The target is an archaeal cupin domain-containing protein, possibly one domain of a longer chain. The site spans several strands, their adjoining loops and a short helical stretch near the C-terminus, mixing hydrophobic side chains with charged ones.

Target sequence: MITRAVDTKTVKVTNKITRRMVVCGQKCQIIEFVLEKGAVIPAHRHPHEQIGYVQKGKLKMLIDGQISILTQGDGYWIEPNVEHEVEVLEDSIAIDVFSPPREDFKT

Starting antibody Fv: VH: EVKLEESGGGLVQAGGSMKLSCVASGFRFKRWAMNWVRQSPEKGLEWVAEIKAKDQDYATHYAESVKGRFSISRDDSRSTVYLQMNNLRAEDTGIYYCTRQRTWDQLAMAYWGQGTSVTVSS VL: DIVLTQSPASLAVSPGQRATISCRPSESLLEDGKNNLNWFQQKPGQPPKLLIYAGSKLQSGVPARFTGSGSGTDFSLNIHPMEEDDIAMYFCQQDNQYPYTFGGGTKLEIK

The two are predicted to dock like this:
Amino acid sequence: MITRAVDTKTVKVTNKITRRMVVCGQKCQIIEFVLEKGAVIPAHRHPHEQIGYVQKGKLKMLIDGQISILTQGDGYWIEPNVEHEVEVLEDSIAIDVFSPPREDFKT
Amino acid sequence: EVKLEESGGGLVQAGGSMKLSCVASGFRFKRWAMNWVRQSPEKGLEWVAEIKAKDQDYATHYAESVKGRFSISRDDSRSTVYLQMNNLRAEDTGIYYCTRQRTWDQLAMAYWGQGTSVTVSS
Amino acid sequence: DIVLTQSPASLAVSPGQRATISCRPSESLLEDGKNNLNWFQQKPGQPPKLLIYAGSKLQSGVPARFTGSGSGTDFSLNIHPMEEDDIAMYFCQQDNQYPYTFGGGTKLEIK
Repeated sequence: MITRAVDTKTVKVTNKITRRMVVCGQKCQIIEFVLEKGAVIPAHRHPHEQIGYVQKGKLKMLIDGQISILTQGDGYWIEPNVEHEVEVLEDSIAIDVFSPPREDFKT
Repeated sequence: EVKLEESGGGLVQAGGSMKLSCVASGFRFKRWAMNWVRQSPEKGLEWVAEIKAKDQDYATHYAESVKGRFSISRDDSRSTVYLQMNNLRAEDTGIYYCTRQRTWDQLAMAYWGQGTSVTVSS
Repeated sequence: DIVLTQSPASLAVSPGQRATISCRPSESLLEDGKNNLNWFQQKPGQPPKLLIYAGSKLQSGVPARFTGSGSGTDFSLNIHPMEEDDIAMYFCQQDNQYPYTFGGGTKLEIK
């Protein structure tokens, strides 16, 4: 099954953060996050495993107490229930994969 | 663990003013929106005001019943949110709670203080 | 403003039985696949405690005997089996749009 970008919906989560569910399978889900400079995703956790990478921009990520600066092409792995925070240092696009799919992101 | 502690309530005459404080701990306060919710026997639970964090420009929102009379503010260096209440009316009587949302994209009020009692006498 | 109509206003249930509380919003709370409705429990002298968020999601530390169901304009909180510790007021609340609003409450008692 193919999902066309024009058939997907962009959801504005905050004034500086939007998400788009690109495609959702039975066990995996791809989400595009568009992140404006200065946005913050405060410290949180979820049972879903998360893998992603920075398609564009620059992020400051705090994962399980470790701070890293990520730029285009850099990837990250967030194990289930690991606390993480994101501060957006430049206008960015992040591609995240969740397993299992985030029910709250299916639109 | 998230803790929220309200103070500053008490007895005040109608037309008077009062400032409530809520001291937060156990989380990075400066990253989080904060809310005030009040409760009375007559009107039940009522959301009063919200202040966003710095990343959303400290934007504020108010219930219509308090707009123009109440002002929400915060001091991130002291991890404290405030509610300045002016021109108080009998219907402002109640228990005032400060609250925080569950997580960054879920607004459900997961964290509550014990509340501070406000009584407006005529 | 979104009005949340709870029913019944009062409910008495025997221990071990099922309690069901209804919440009917004046507008749909379903937005982008998420139901923006929450359920709270409040015992005398205590602040409200979150039980269910996003219509049906169980808050951490809340017993599995609490279940939220429904969508859009029709929501229910189910408690089964009913325990004496569940004697409280129950409120639904919406966070779909400003102003955030609460239901009028349901008093749950032992029969």

Binder residues carry HC (heavy chain) or LC (light chain), and unprefixed residues belong to the target. Numbering runs sequentially along each chain. All structures and effects come from computation, and none has been measured. Each variant is built on and compared with the reference, the best design so far.

At the start, HC Trp104 in CDR-H3 lies against Val13, Ile17, Phe33, Ile41, Pro42 and His44. CDR-H1 covers Val40 and Pro42 and pairs with Glu85 and Glu87, while CDR-H2 reaches Lys16 and CDR-L1 meets Val11.

HC p.Arg28Lys + p.Thr103Ser + p.Gln106Asn gives a predicted loss, leaving the reference unchanged. Lysine preserves the salt bridge to Glu85, but the smaller CDR-H3 residues give up faint contacts with His44 and Asp104, which may account for the cost.

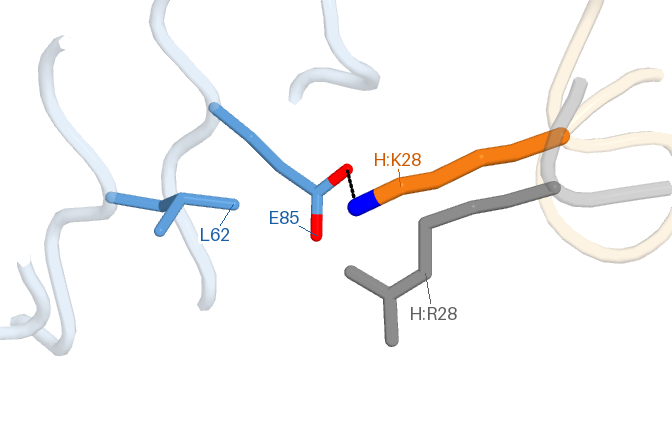
HC p.Arg28Lys beside Leu62 and Glu85, with the old side chain in gray, the new one in orange and target residues in blue. The close-ups each come from a single predicted structure, whose polar contacts are dashed; the text goes by what most predictions agree on, which may be fewer bonds.

HC p.Trp32Phe + p.Asp55Phe + LC p.Gly33Arg is computed to be strongly unfavorable. In the reference, HC Trp32 rests on Pro42, HC Asp55 meets Val40 and makes a backbone hydrogen bond with Lys16, and LC Gly33 grazes Thr107. The variant cannot be placed reliably, so its contacts are unknown.

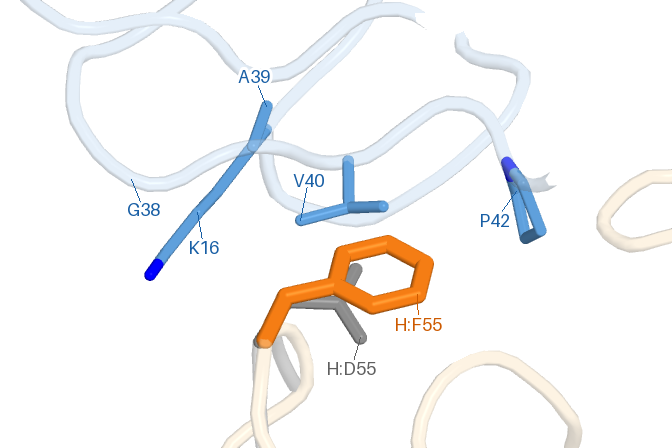
HC p.Asp55Phe laid onto the reference pose, near Lys16, Val40 and Pro42.

HC p.Arg31Trp + LC p.Lys57Arg brings a large predicted gain and becomes the reference. HC Trp31 keeps the packing on Val40 and Pro42 while giving up the salt bridges to Glu85 and Glu87; a broad ring plausibly suits this nonpolar surface. LC Arg57, whose predecessor only brushed Glu103, hydrogen-bonds to that residue's backbone and lies against Glu103 and Asp104. HC Arg28 also gains packing on Glu85. Either substitution, or both, could drive the gain.

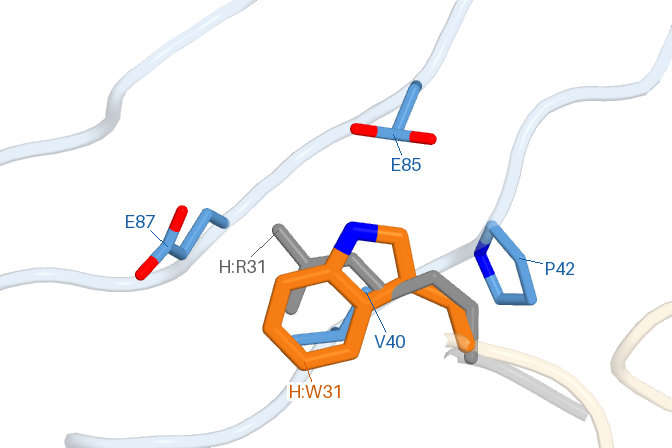
HC p.Arg31Trp with Val40, Pro42, Glu85 and Glu87.

For HC p.Trp32Asp + p.Asp55Gly + LC p.Asp32Gly, the predicted effect is strongly negative. No dependable binding mode emerges. The substitutions remove side chains that cover Pro42, Val40 and Val11, and the glycines may also loosen their loops.

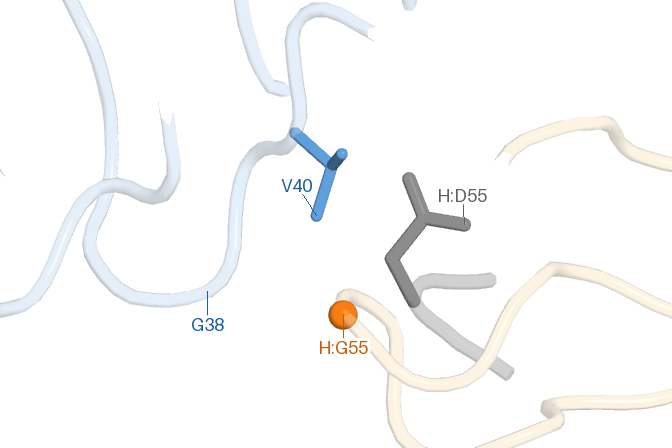
HC p.Asp55Gly next to Gly38 and Val40.

HC p.Arg28Lys + p.Asp105Tyr + LC p.Gly33Asp + p.Arg57Tyr is predicted to impair binding. HC Lys28 holds Glu85. HC Tyr105 removes a like-charge pairing with Asp104, adds packing on Asp104 and Phe105, and hydrogen-bonds to Arg102 and Asp104. LC Asp33 gains a salt bridge to Lys9. However, LC Tyr57 loses Glu103 and removes a positive charge beside an acidic patch. That may matter, but the mostly richer contacts do not explain the result.

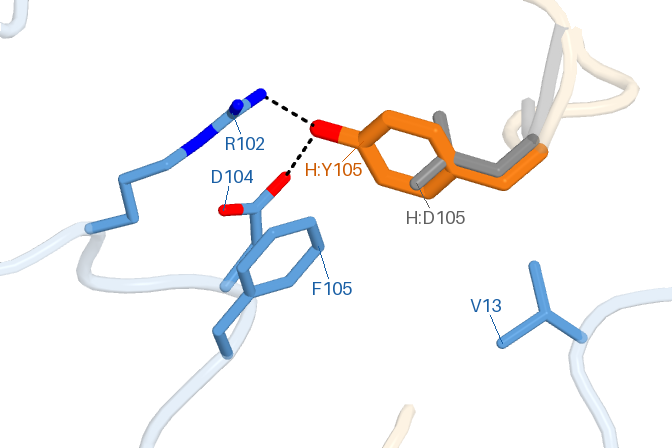
HC p.Asp105Tyr among Val13, Arg102, Asp104 and Phe105.

A large loss is predicted for HC p.Arg28Leu + p.Asp55Asn + p.Trp104Leu + LC p.Asp32Ser. Its placement is uncertain. Leucine cannot form the Glu85 salt bridge and is probably too small to replace HC Trp104 in its hydrophobic site. The residues facing Lys16 and Val11 change too, so the cause is not isolated.

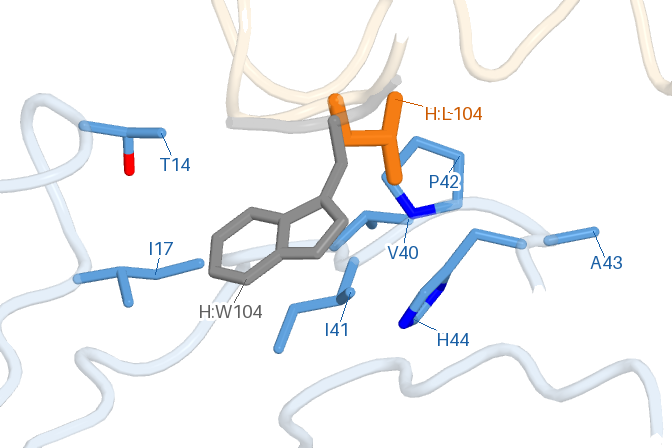
HC p.Trp104Leu superposed on the reference pose, with Ile17, Ile41, Pro42 and His44.

HC p.Asp55Ser + p.Asp57Glu is computed to be unfavorable. Serine retains the Val40 contact and the backbone hydrogen bond with Lys16, and HC Glu57 forms a salt bridge to Lys16 where the aspartate had no stable contact. These contacts offer no reason for the decline.

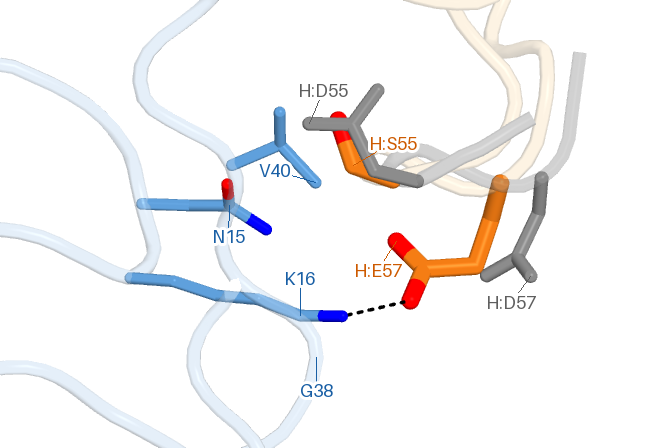
HC p.Asp55Ser + p.Asp57Glu near Asn15, Lys16 and Val40.

HC p.Lys52Ala + p.Asp55Ser + p.Gln56Glu is predicted to improve binding and takes over as the reference. HC position 52 makes no lasting contact before or after. HC Ser55 keeps Lys16 and Val40 and adds Ala39, while HC Glu56 gains a hydrogen bond to Thr14. HC Asp57 now pairs with Lys16, and HC Trp31 reaches Glu87, although LC Arg57 lets go of Glu103 and HC Gln106 loses a hydrogen bond to Asp104. Since serine also features in the previous variant, the benefit probably depends on its neighbors, perhaps through a more negative loop facing Lys16.

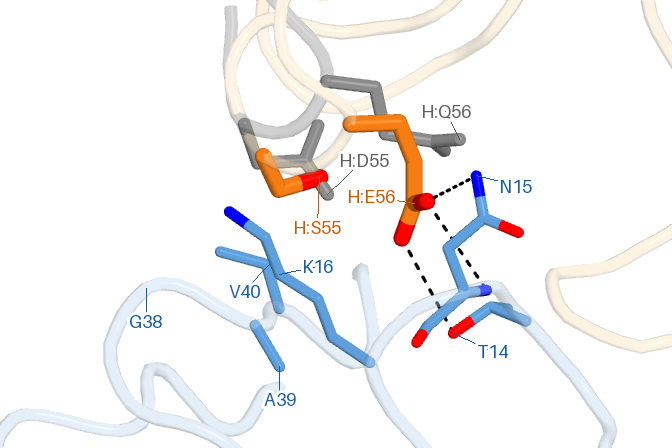
HC p.Asp55Ser + p.Gln56Glu with Thr14, Lys16, Ala39 and Val40.

With HC p.Arg28Lys + p.Asp57Glu + p.Met109Leu + LC p.Glu31Lys, the predicted effect is positive, and all four substitutions enter the reference. The salt bridges to Glu85 and Lys16 survive the exchanges, HC position 109 and LC position 31 form no persistent target contacts, and HC Glu56 loses its bond to Thr14. The contacts leave this gain unexplained.

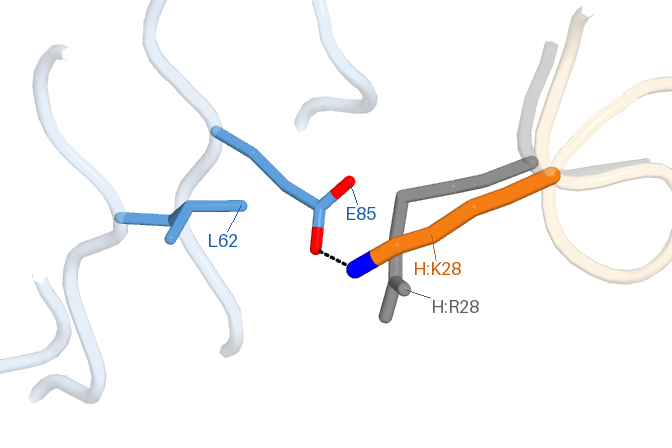
HC p.Arg28Lys alongside Leu62 and Glu85.

HC p.Ser55Leu + p.Glu56Gln produces a large predicted loss. The model finds no trustworthy pose. HC Glu56 only skims Thr14, Asn15 and Lys16, and earlier references have glutamine there, so suspicion falls on leucine crowding the spot where serine meets Lys16 and Val40.

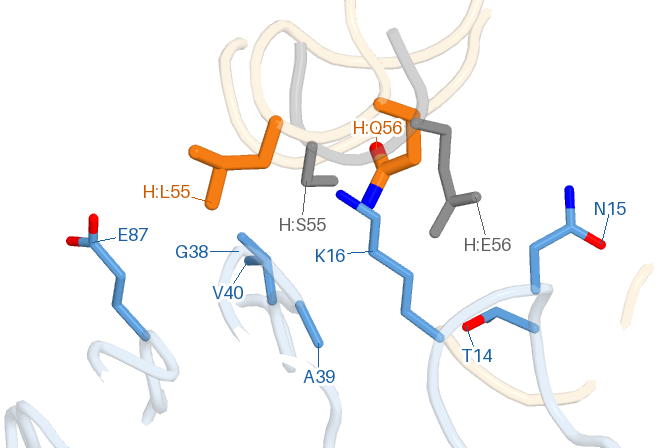
HC p.Ser55Leu + p.Glu56Gln near Thr14, Lys16 and Val40.

HC p.Trp32Ile + p.Ser55Tyr + p.Glu56Leu + p.Glu57Asp is predicted to impair binding severely. The complex is poorly defined. The substitutions take the ring off Pro42, add bulk beside Val40 and reduce the negative charge near Lys16, any of which could contribute.

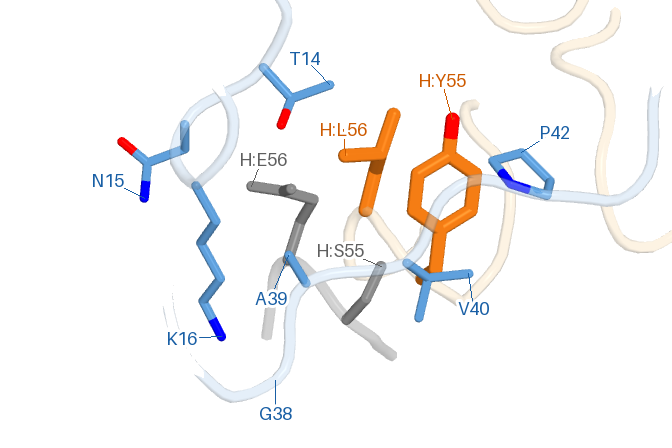
HC p.Ser55Tyr + p.Glu56Leu with Asn15, Lys16, Val40 and Pro42.

The predicted effect of HC p.Trp31Ile + p.Ser55Tyr + p.Glu57Asp is strongly negative. Again the pose is unresolved. Aspartate at HC position 57 reaches Lys16 in an earlier reference, so the likelier causes are reduced cover over Val40 and Pro42 or the bulky tyrosine.

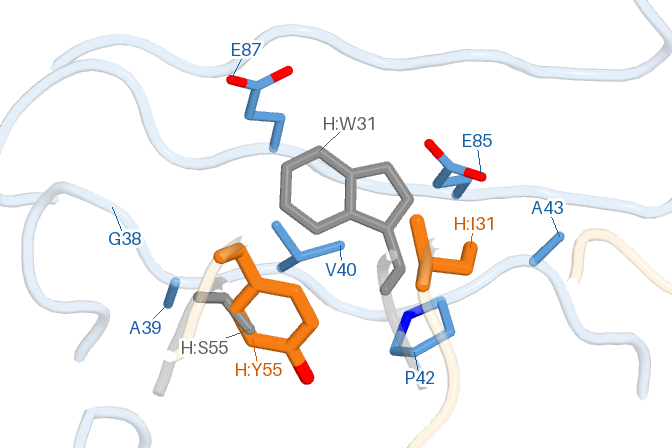
HC p.Trp31Ile + p.Ser55Tyr around Val40, Pro42, Glu85 and Glu87.

HC p.Glu57Asp + p.Asp105Lys is computed to be highly unfavorable. It shortens the partner of Lys16 and reverses a charge next to Asp104. That reversal looks attractive on paper, yet no credible pose results. HC Asp105 also rests on Val13, and lysine may fit poorly there or be repelled by nearby Arg102.

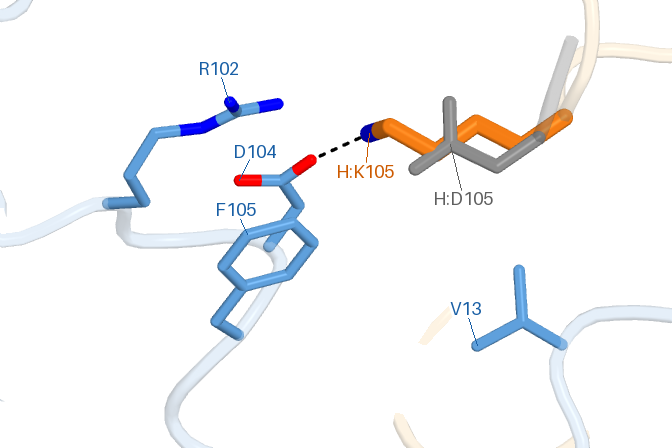
HC p.Asp105Lys facing Val13, Arg102, Asp104 and Phe105.

HC p.Glu56His + p.Asp105Leu yields a large predicted loss. One substitution removes an acid near Lys16, and the other puts a nonpolar side chain by Val13 and Asp104. The variant docks unreliably. Size alone at HC position 105 is an unlikely cause, because the tyrosine variant keeps a pose.

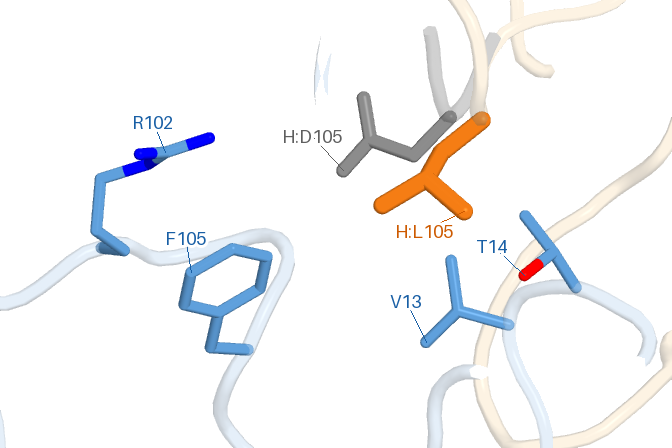
HC p.Asp105Leu overlaid on the reference pose, beside Val13, Arg102 and Phe105.

HC p.Trp31Ile + p.Ser55Arg is predicted to impair binding sharply. Without a convincing pose, the reason is conjecture: isoleucine offers Val40 and Pro42 less surface, and arginine brings bulk and positive charge toward Lys16.

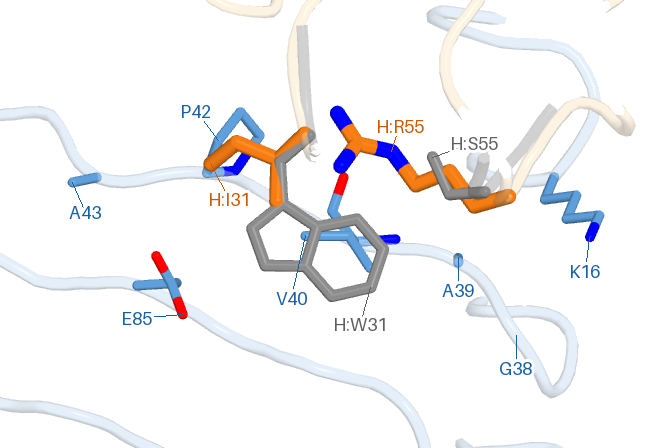
HC p.Ser55Arg + p.Trp31Ile placed on the reference pose, with Lys16, Val40 and Pro42.

For HC p.Lys28Arg + p.Ser55Thr + p.Asp105Asn + LC p.Asp32Glu, the predicted loss is large. HC Arg28 and HC Thr55 reproduce their predecessors' contacts. HC Asn105, however, only grazes Val13, and LC Glu32 loses the packing on Val11 and the backbone hydrogen bond with Thr107. The Lys16 salt bridge and the contact of HC Trp104 with Thr14 also disappear. New hydrogen bonds from HC Trp31 to Glu85 and HC Glu56 to Asn15 apparently do not compensate.

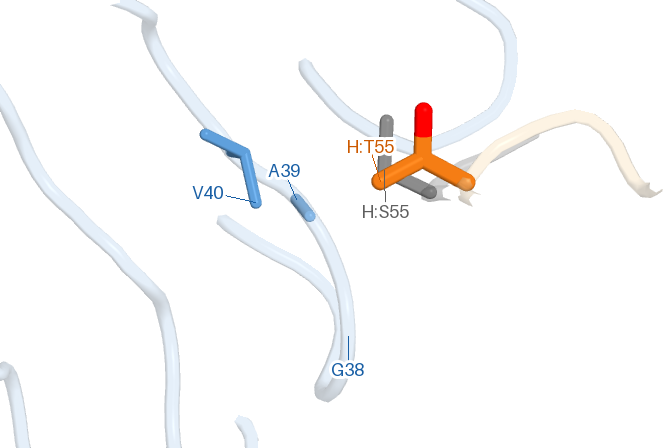
HC p.Ser55Thr against Gly38, Ala39 and Val40.

HC p.Trp31Tyr + p.Trp32Leu + p.Ser55Asp is computed to be very unfavorable. Its orientation on the target is uncertain. Earlier references accommodate HC Asp55, which points toward shrinking both tryptophans over Val40 and Pro42 as the cause.

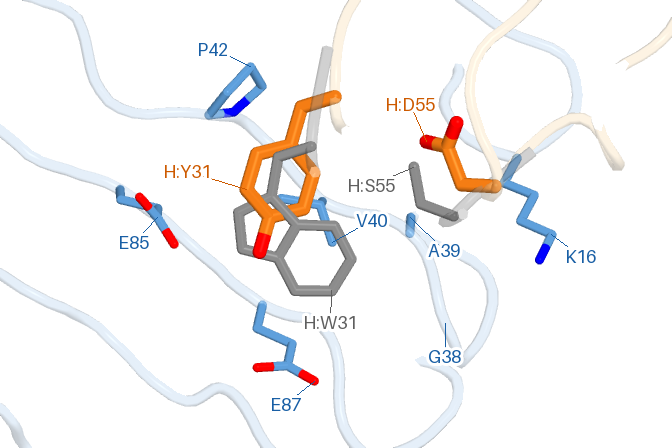
HC p.Trp31Tyr + p.Ser55Asp near Lys16, Val40, Pro42 and Glu85.

The best design carries HC p.Arg28Lys + p.Arg31Trp + p.Lys52Ala + p.Asp55Ser + p.Gln56Glu + p.Asp57Glu + p.Met109Leu + LC p.Glu31Lys + p.Lys57Arg. It shows a large predicted gain over the start, with a confidently modelled interface.

Final sequence: VH: EVKLEESGGGLVQAGGSMKLSCVASGFKFKWWAMNWVRQSPEKGLEWVAEIAAKSEEYATHYAESVKGRFSISRDDSRSTVYLQMNNLRAEDTGIYYCTRQRTWDQLALAYWGQGTSVTVSS VL: DIVLTQSPASLAVSPGQRATISCRPSESLLKDGKNNLNWFQQKPGQPPKLLIYAGSRLQSGVPARFTGSGSGTDFSLNIHPMEEDDIAMYFCQQDNQYPYTFGGGTKLEIK

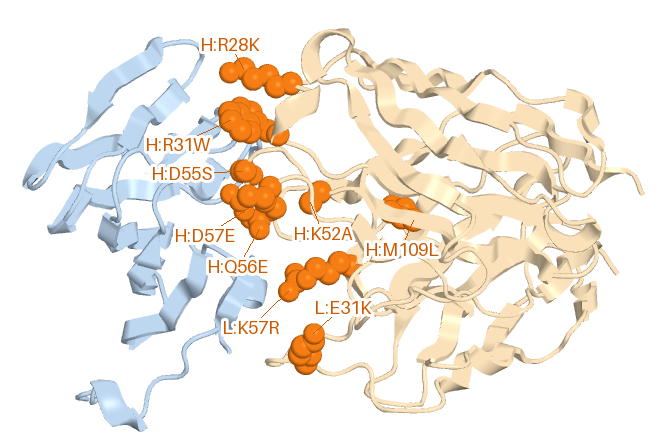
The final complex, with the target in pale blue, the binder in pale orange and side chains that differ from the start as orange spheres.

The predictions favor an aromatic core: HC Trp104 against Val13, Ile17, Phe33, Ile41, Pro42 and His44, HC Trp31 over Val40 and Pro42, and HC Trp32 on Pro42. Around it, they favor a basic residue at HC position 28 for Glu85, an acid at HC position 57 for Lys16, and a small polar residue such as serine at HC position 55. Aspartate is preferred at LC position 32, by Val11 and Thr107, and at HC position 105, despite neighboring Asp104. LC Arg57 accompanies the largest predicted gain, although its Glu103 contact does not last.

The predictions argue against shrinking the tryptophans, placing bulky side chains at HC position 55, or assuming that an extra salt bridge or a relieved charge clash will help. Every variant combines substitutions, so these preferences are inferences rather than isolated effects.